Target, the CRISPR-associated endoribonuclease Cas2 from Nanoarchaeota: MQYKINMYAIVVYDVNVSRQNQIREFLRKYLYHVQRSVFEGEISPSSLYYMKKILQSYIGETDSLIIYVLRDKSCLMDKIVLGEDKDLQIY

Starting design, a 77-residue minibinder: SLIEEAEERIKELEEYVENLEEAIKDIENHIEMLKKKGGGSEELIEGLKTVIKIFKAYMDDFRKEAEELREVVKALQ

Predicted complex (target, then binder):
């Protein structure tokens, strides 16, 4: 098994004030804070799956949270949207 | 040959840049839609602008590698 993580995640969010500290503290366990409500870092597939599941349980209907998943920073592999952003699809 | 291998890597790097350009275009469209929706999305918009900056930095790295490889190919000919 390779020792190097092949996935990179960038999380951006806009959540209710009452949930901001909870989301921020949870994300700090996996990723590094970049600016305002943006986190990034290397992450294993199993940690990404777990992080997504827990974030889903935190996110309310008016919240927005997006996870961009990249392979080795070379290619966007996935865009995971939690909360209200499902209604704002981009073409 | 070494030249053919370098040219294949250059093409690969250009494809990486194109993929990120498409992602940036999608993010820019998302920002435009949020602006038309009105106030209350400013935190998300600023975060999305940060993602664009990150993607542009990756693209610059790929372009620099491709440029260096083109110079090597030129020197071997």
């Amino acid at each position: 098994m390779q020792y190097k993580i092949n996935m990179y995640a960038i999380v951006v969010y806009d959540v209710n004030v009452s949930r901001q500290n909870q989301i921020r503290e949870f994300l700090r366990k996996y990723l590094y804070h970049v600016q305002r409500s943006v986190f990034e870092g290397e992450i294993s597939p199993s940690s990404l799956y777990y992080m997504k599941k827990i974030l889903q349980s935190y996110i309310g209907e008016t919240d927005s949270l997006i996870i961009y998943v990249l392979r080795d920073k070379s290619c966007l592999m996935d865009k995971i949207v939690l909360g209200e952003d499902k209604d704002l699809q981009i073409y | 040959s070494l030249i053919e291998e370098a040219e294949e890597r250059i093409k690969e790097l250009e494809e990486y840049v194109e993929n990120l350009e498409e992602a940036i275009k999608d993010i820019e469209n998302h920002i435009e839609m949020l602006k038309k929706k009105g106030g209350g999305s400013e935190e998300l918009i600023e975060g999305l602008k940060t993602v664009i900056k990150i993607f542009k930095a990756y693209m610059d790295d790929f372009r620099k590698e491709a440029e260096e490889l083109r110079e090597v190919v030129k020197a071997l000919q």

The binder laid two helices across a sheet on Cas2 that displayed Ile10, Val12, Tyr68 and Leu70. Around that hydrophobic patch lay the target's Asp14, Arg36, Glu84 and Asp85, and the stretch from Lys73 to Leu76. All structures and binding effects here came from computation, not experiment.

The first candidate was L44N, in helix 2, where the binder's Leu44 packed against target Val12 and Asp14. It ranked far worse, and the model could no longer place the binder with confidence. A polar amide was probably a poor substitute for leucine's hydrophobic contact.

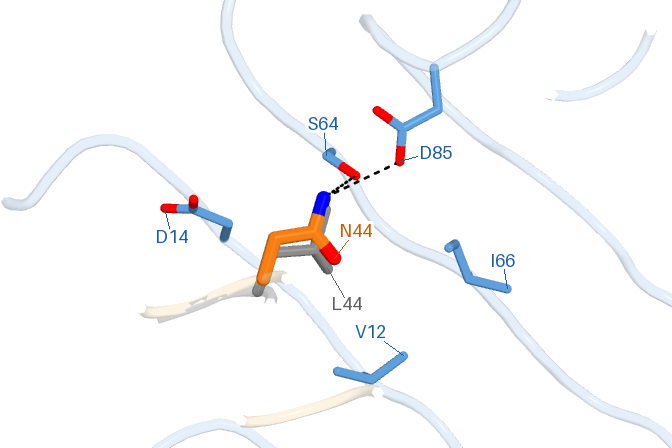
L44N near Val12 and Asp14, with the old side chain gray, the new one orange and target residues blue. Dashes in these pictures mark polar contacts in a single prediction; a bond that most other predictions lack is treated as absent in the text.

L20Y enlarged a helix 1 leucine that only grazed target Leu70 and Lys73. Predicted binding was essentially unchanged. The tyrosine packed on Lys73 and hydrogen-bonded to its backbone, but binder Phe55 lost contact with Leu70, perhaps cancelling the benefit.

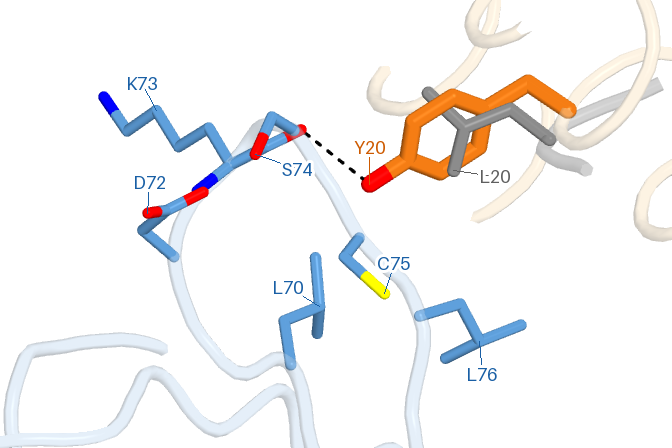
L20Y beside target Leu70 and Lys73.

D26Y replaced a helix 1 aspartate that rested against target Ile90. This was a predicted loss. The tyrosine found no lasting contact, suggesting that a bulky ring did not suit this spot.

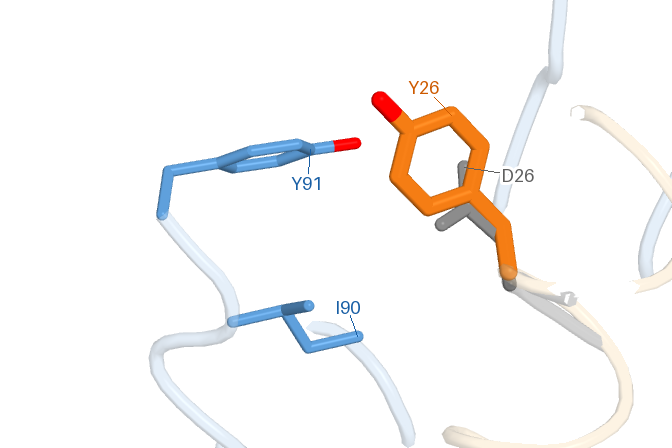
D26Y with target Ile90 and Tyr91.

In helix 2, I54V trimmed a methyl group from an isoleucine packed on target Ile10. Predicted affinity decreased. Valine merely brushed Ile10, Val34 and Glu40, and although binder Tyr58 picked up target Tyr8 and Ile10, the extra reach of isoleucine apparently mattered more.

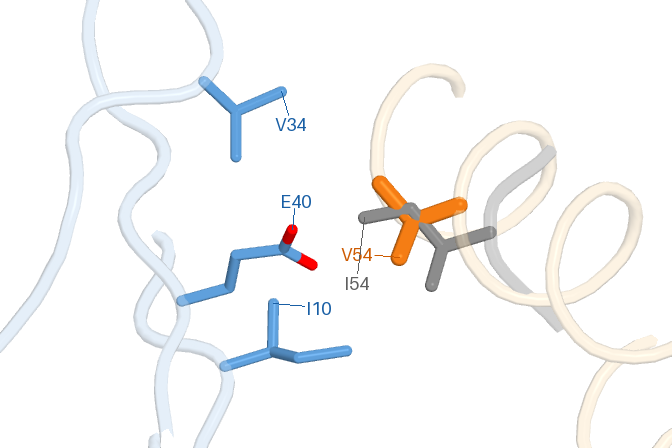
I54V facing target Ile10, Val34 and Glu40.

Y58F removed the hydroxyl from a helix 2 tyrosine lying against target Leu70 and Lys73. The candidate ranked better and became the baseline. Phenylalanine packed on Tyr8 and Lys73, and a fully nonpolar ring may have been easier to bury there.

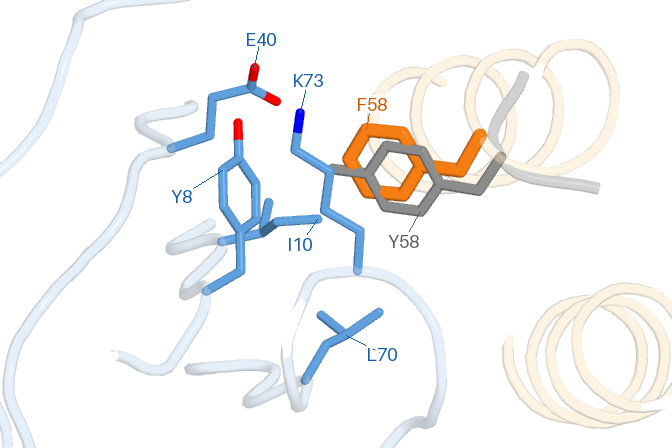
Y58F among target Tyr8, Leu70 and Lys73.

E43Y changed a helix 2 glutamate that formed a salt bridge with target Arg36, hydrogen-bonded to Ser37 and touched Asp14. The ranking held steady. Tyrosine packed on Asp14 and Arg36, while binder Lys37 gained salt bridges to target Glu84 and Asp85, and binder Met33 reached target Leu88. These may have offset the lost polar bonds.

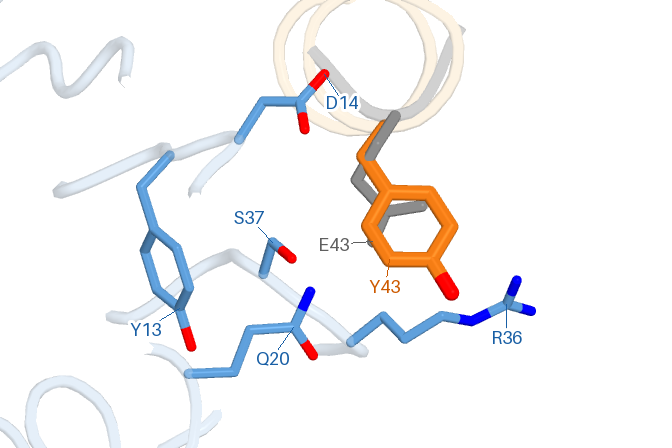
E43Y near target Asp14, Arg36 and Ser37.

K37R altered a helix 1 lysine that, in the baseline, just skimmed target Asp87. Predicted binding was stronger, and the mutation was kept. Arginine formed a salt bridge with target Asp85, and binder Met33 and Leu44 gained packing on target Leu88 and Ser64, respectively. The gain could have come from that packing as much as from the charge pair.

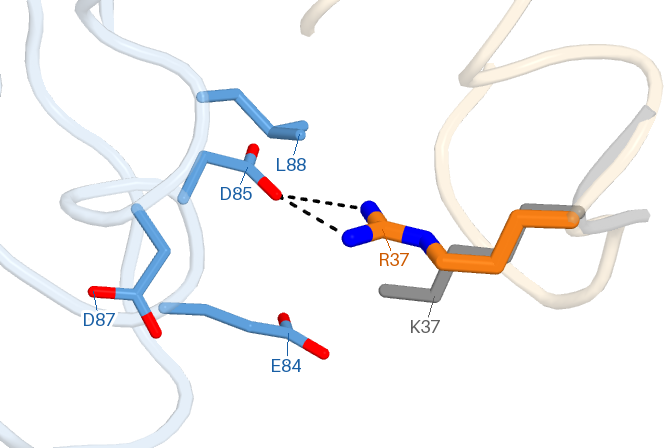
K37R with target Glu84, Asp85 and Asp87.

E4K reversed a charge early in helix 1, where the glutamate had no regular contact with Cas2. There was no real predicted gain or loss. Lysine stayed clear of the target too, probably too distant for its charge to matter.

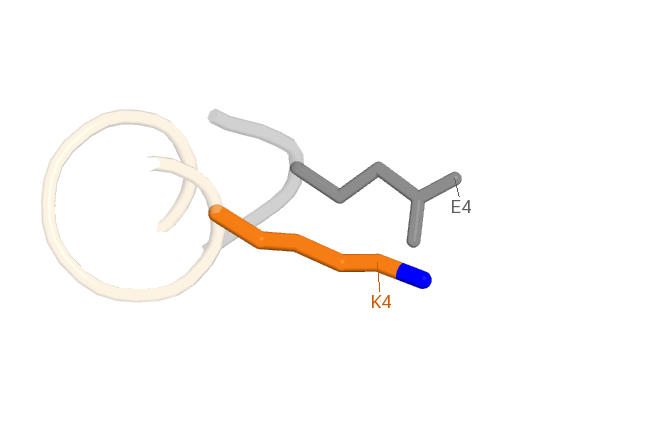
E4K, with no target residue close enough to draw.

T50L replaced a helix 2 threonine that hydrogen-bonded to target Gln35 and packed on Gln35 and Val38. It ranked about the same. Leucine kept both packing contacts and binder Glu46 came to touch target Arg36, so the hydrogen bond seemed dispensable.

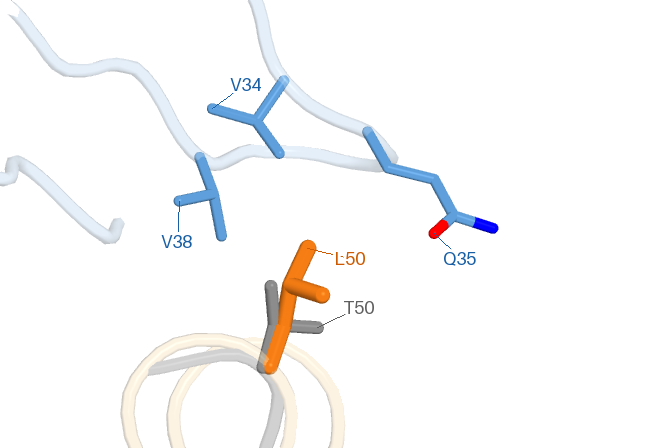
T50L against target Gln35 and Val38.

N29K put a positive charge on helix 1, in place of an asparagine with no consistent target contact. Predicted affinity stayed level. The lysine found no partner either, which likely explained the indifference.

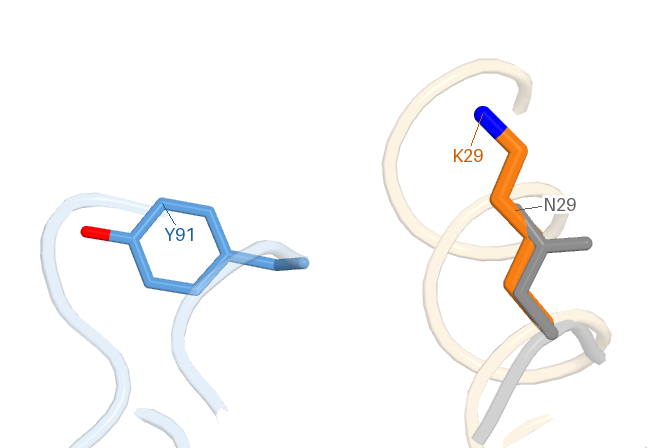
N29K with target Tyr91.

E43D shortened the binder glutamate that bonded to target Arg36 and Ser37. By the model, this candidate was about as likely to bind as the baseline. Aspartate lost both bonds and sat near the like-charged target Asp14, and binder His30 lost a hydrogen bond to target Lys79. The contacts did not explain why this cost so little.

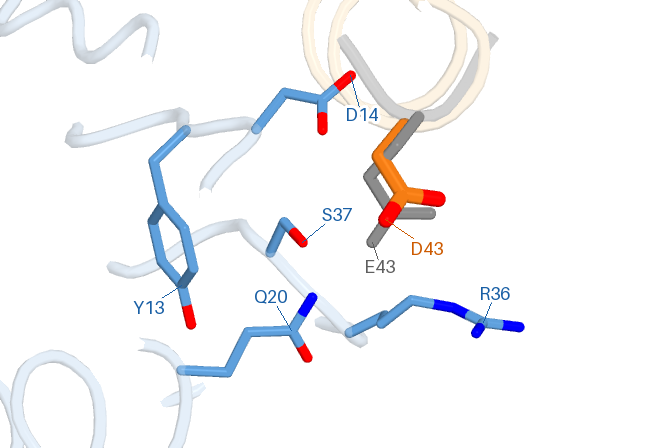
E43D beside target Asp14, Arg36 and Ser37.

F58Y returned the hydroxyl to the binder ring, which now packed on target Tyr8, Leu70 and Lys73. Predicted binding was weaker. Tyrosine hydrogen-bonded to target Glu40 but gave up Tyr8, and binder Val51 lost target Ile10. As in the earlier comparison, nonpolar packing appeared to be worth more here than a hydroxyl, even one with a partner.

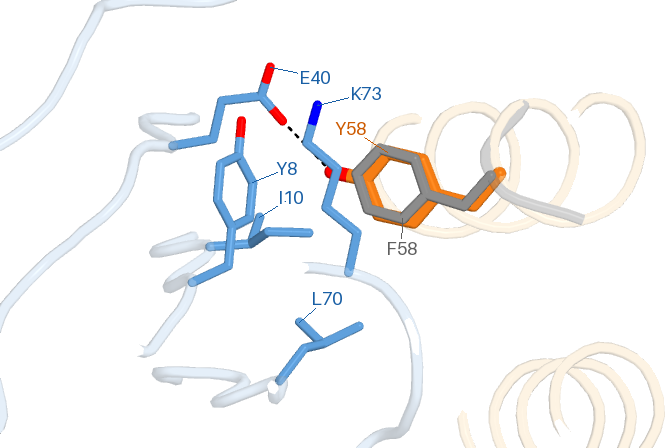
F58Y among target Tyr8, Glu40, Leu70 and Lys73.

S41K lengthened a serine in the loop between the binder's helices that made only glancing contact with target Asp14. The result was a predicted gain, and it was carried forward. Lysine packed on Asp14, formed a salt bridge with Glu84, and hydrogen-bonded to Ser64 and the Thr62 backbone. The backbone of binder Glu43 also bonded to Asp14. A long, positive side chain plausibly reached acidic and polar partners that serine could not.

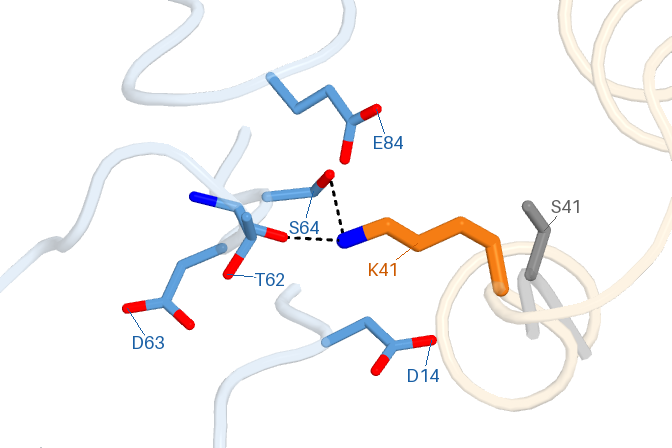
S41K with target Asp14, Thr62, Ser64 and Glu84.

A23V added bulk to a helix 1 alanine that sat against target Leu76. The ranking hardly moved. Valine did not hold that contact, while binder Ile54 gained one with target Val34, so the extra volume seemed to buy nothing locally.

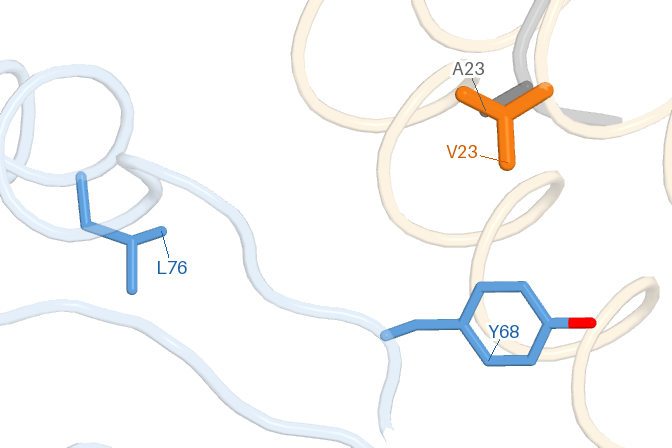
A23V near target Tyr68 and Leu76.

F62H swapped a helix 2 phenylalanine that packed on target Lys73 and Ser74. The model rated the candidate more likely to bind, making it the new baseline. Histidine still packed on Ser74 and hydrogen-bonded to the backbone of both residues, while binder Tyr16 and Leu20 gained contact with target Cys75. A polar ring probably suited these backbone groups, with which phenylalanine could form no such bonds.

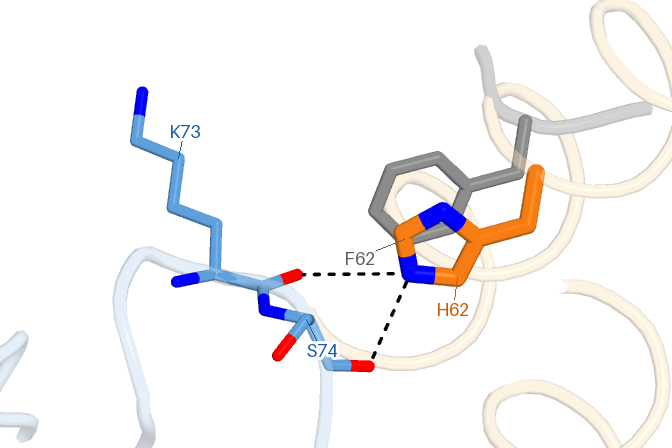
F62H beside target Lys73 and Ser74.

R37H replaced the binder arginine, which by then formed salt bridges with both Glu84 and Asp85 on the target. Predicted binding was much the same, although histidine kept no steady contact. Those bridges apparently contributed little at this stage, perhaps because binder Lys41 also engaged Glu84.

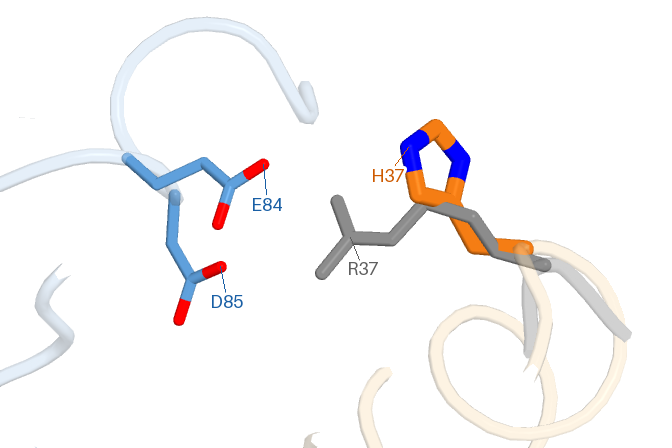
R37H with target Glu84 and Asp85.

K41R exchanged the loop lysine that contacted target Asp14, Thr62, Ser64 and Glu84. It ranked level with the baseline. Arginine formed salt bridges with Asp14 and Glu84 and hydrogen-bonded to the Asp14 and Thr62 backbones, though binder Leu44 lost target Val12. Either long, positive side chain seemed to serve.

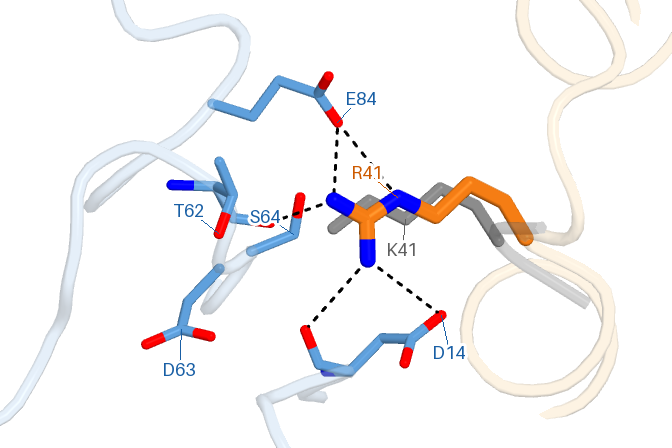
K41R among target Asp14, Thr62, Ser64 and Glu84.

D26E extended the binder aspartate, now only in fleeting contact with target Ile90 and Tyr91. Predicted affinity showed no clear change. Glutamate packed on Ile90 and formed a salt bridge with Lys79, while binder Leu20 lost target Cys75. A flexible acid appeared to be tolerated where tyrosine had not been.

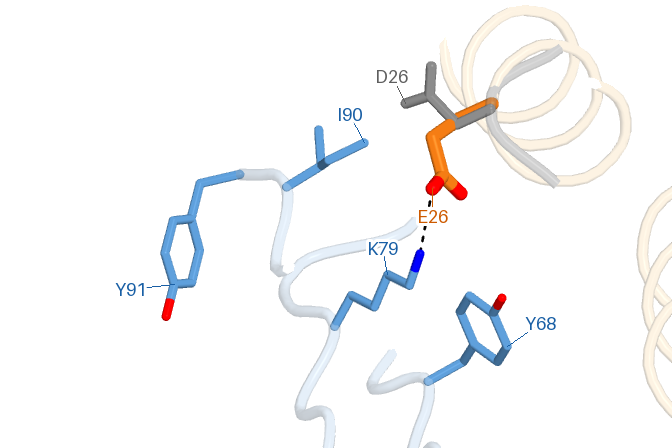
D26E near target Lys79, Ile90 and Tyr91.

F55S removed a helix 2 ring that packed on target Ile10, Tyr68 and Leu70. The candidate ranked worse. Serine made no stable contact, and binder Asn19, Leu20 and Phe58 lost their contacts with target Leu76, Cys75 and Leu70, respectively. The ring had probably both filled the hydrophobic patch and steadied the packing around it.

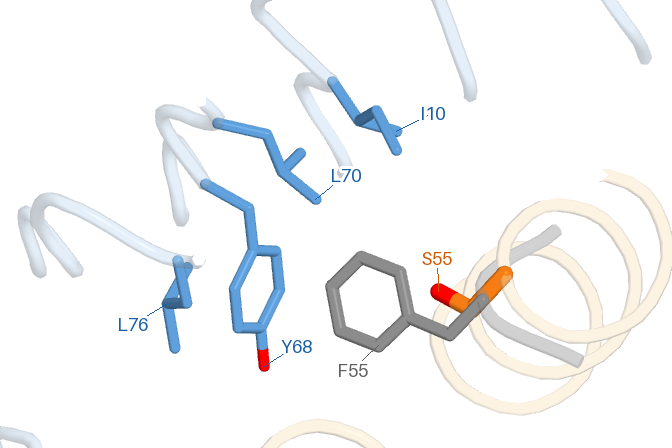
F55S facing target Ile10, Tyr68 and Leu70.

The best design carried Y58F, K37R, S41K and F62H. It ranked far better than the start, and its predicted interface was confident.

Final sequence: SLIEEAEERIKELEEYVENLEEAIKDIENHIEMLKKRGGGKEELIEGLKTVIKIFKAFMDDHRKEAEELREVVKALQ

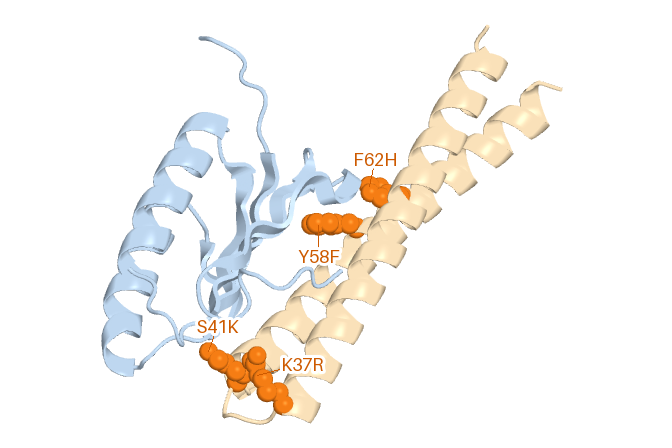
The final complex, with the target pale blue, the binder pale orange and the side chains that differ from the start as orange spheres.

Overall, the predictions favored a well-filled hydrophobic face on the binder's helix 2: Leu44 on target Val12, Ile54 on Ile10, Phe55 across Ile10, Tyr68 and Leu70, and Phe58 against Tyr8, Leu70 and Lys73. Binder Ile27, Leu48 and Val51 also packed on target Tyr68, but were never varied.

Around that core, the model preferred polar side chains matched to their surroundings: lysine or arginine at binder position 41 for the acidic region by target Asp14 and Glu84, and histidine at 62 for the backbone of target Lys73 and Ser74. Arginine beat lysine at binder position 37, though histidine later did about as well. Binder positions 4, 20, 23, 29, 43 and 50 tolerated the mutations tried, and a new hydrogen bond or salt bridge did not by itself ensure a predicted gain.

The changes to avoid, by these predictions, were a polar residue at binder position 44, smaller side chains at 54 or 55, and tyrosine at 26 or 58.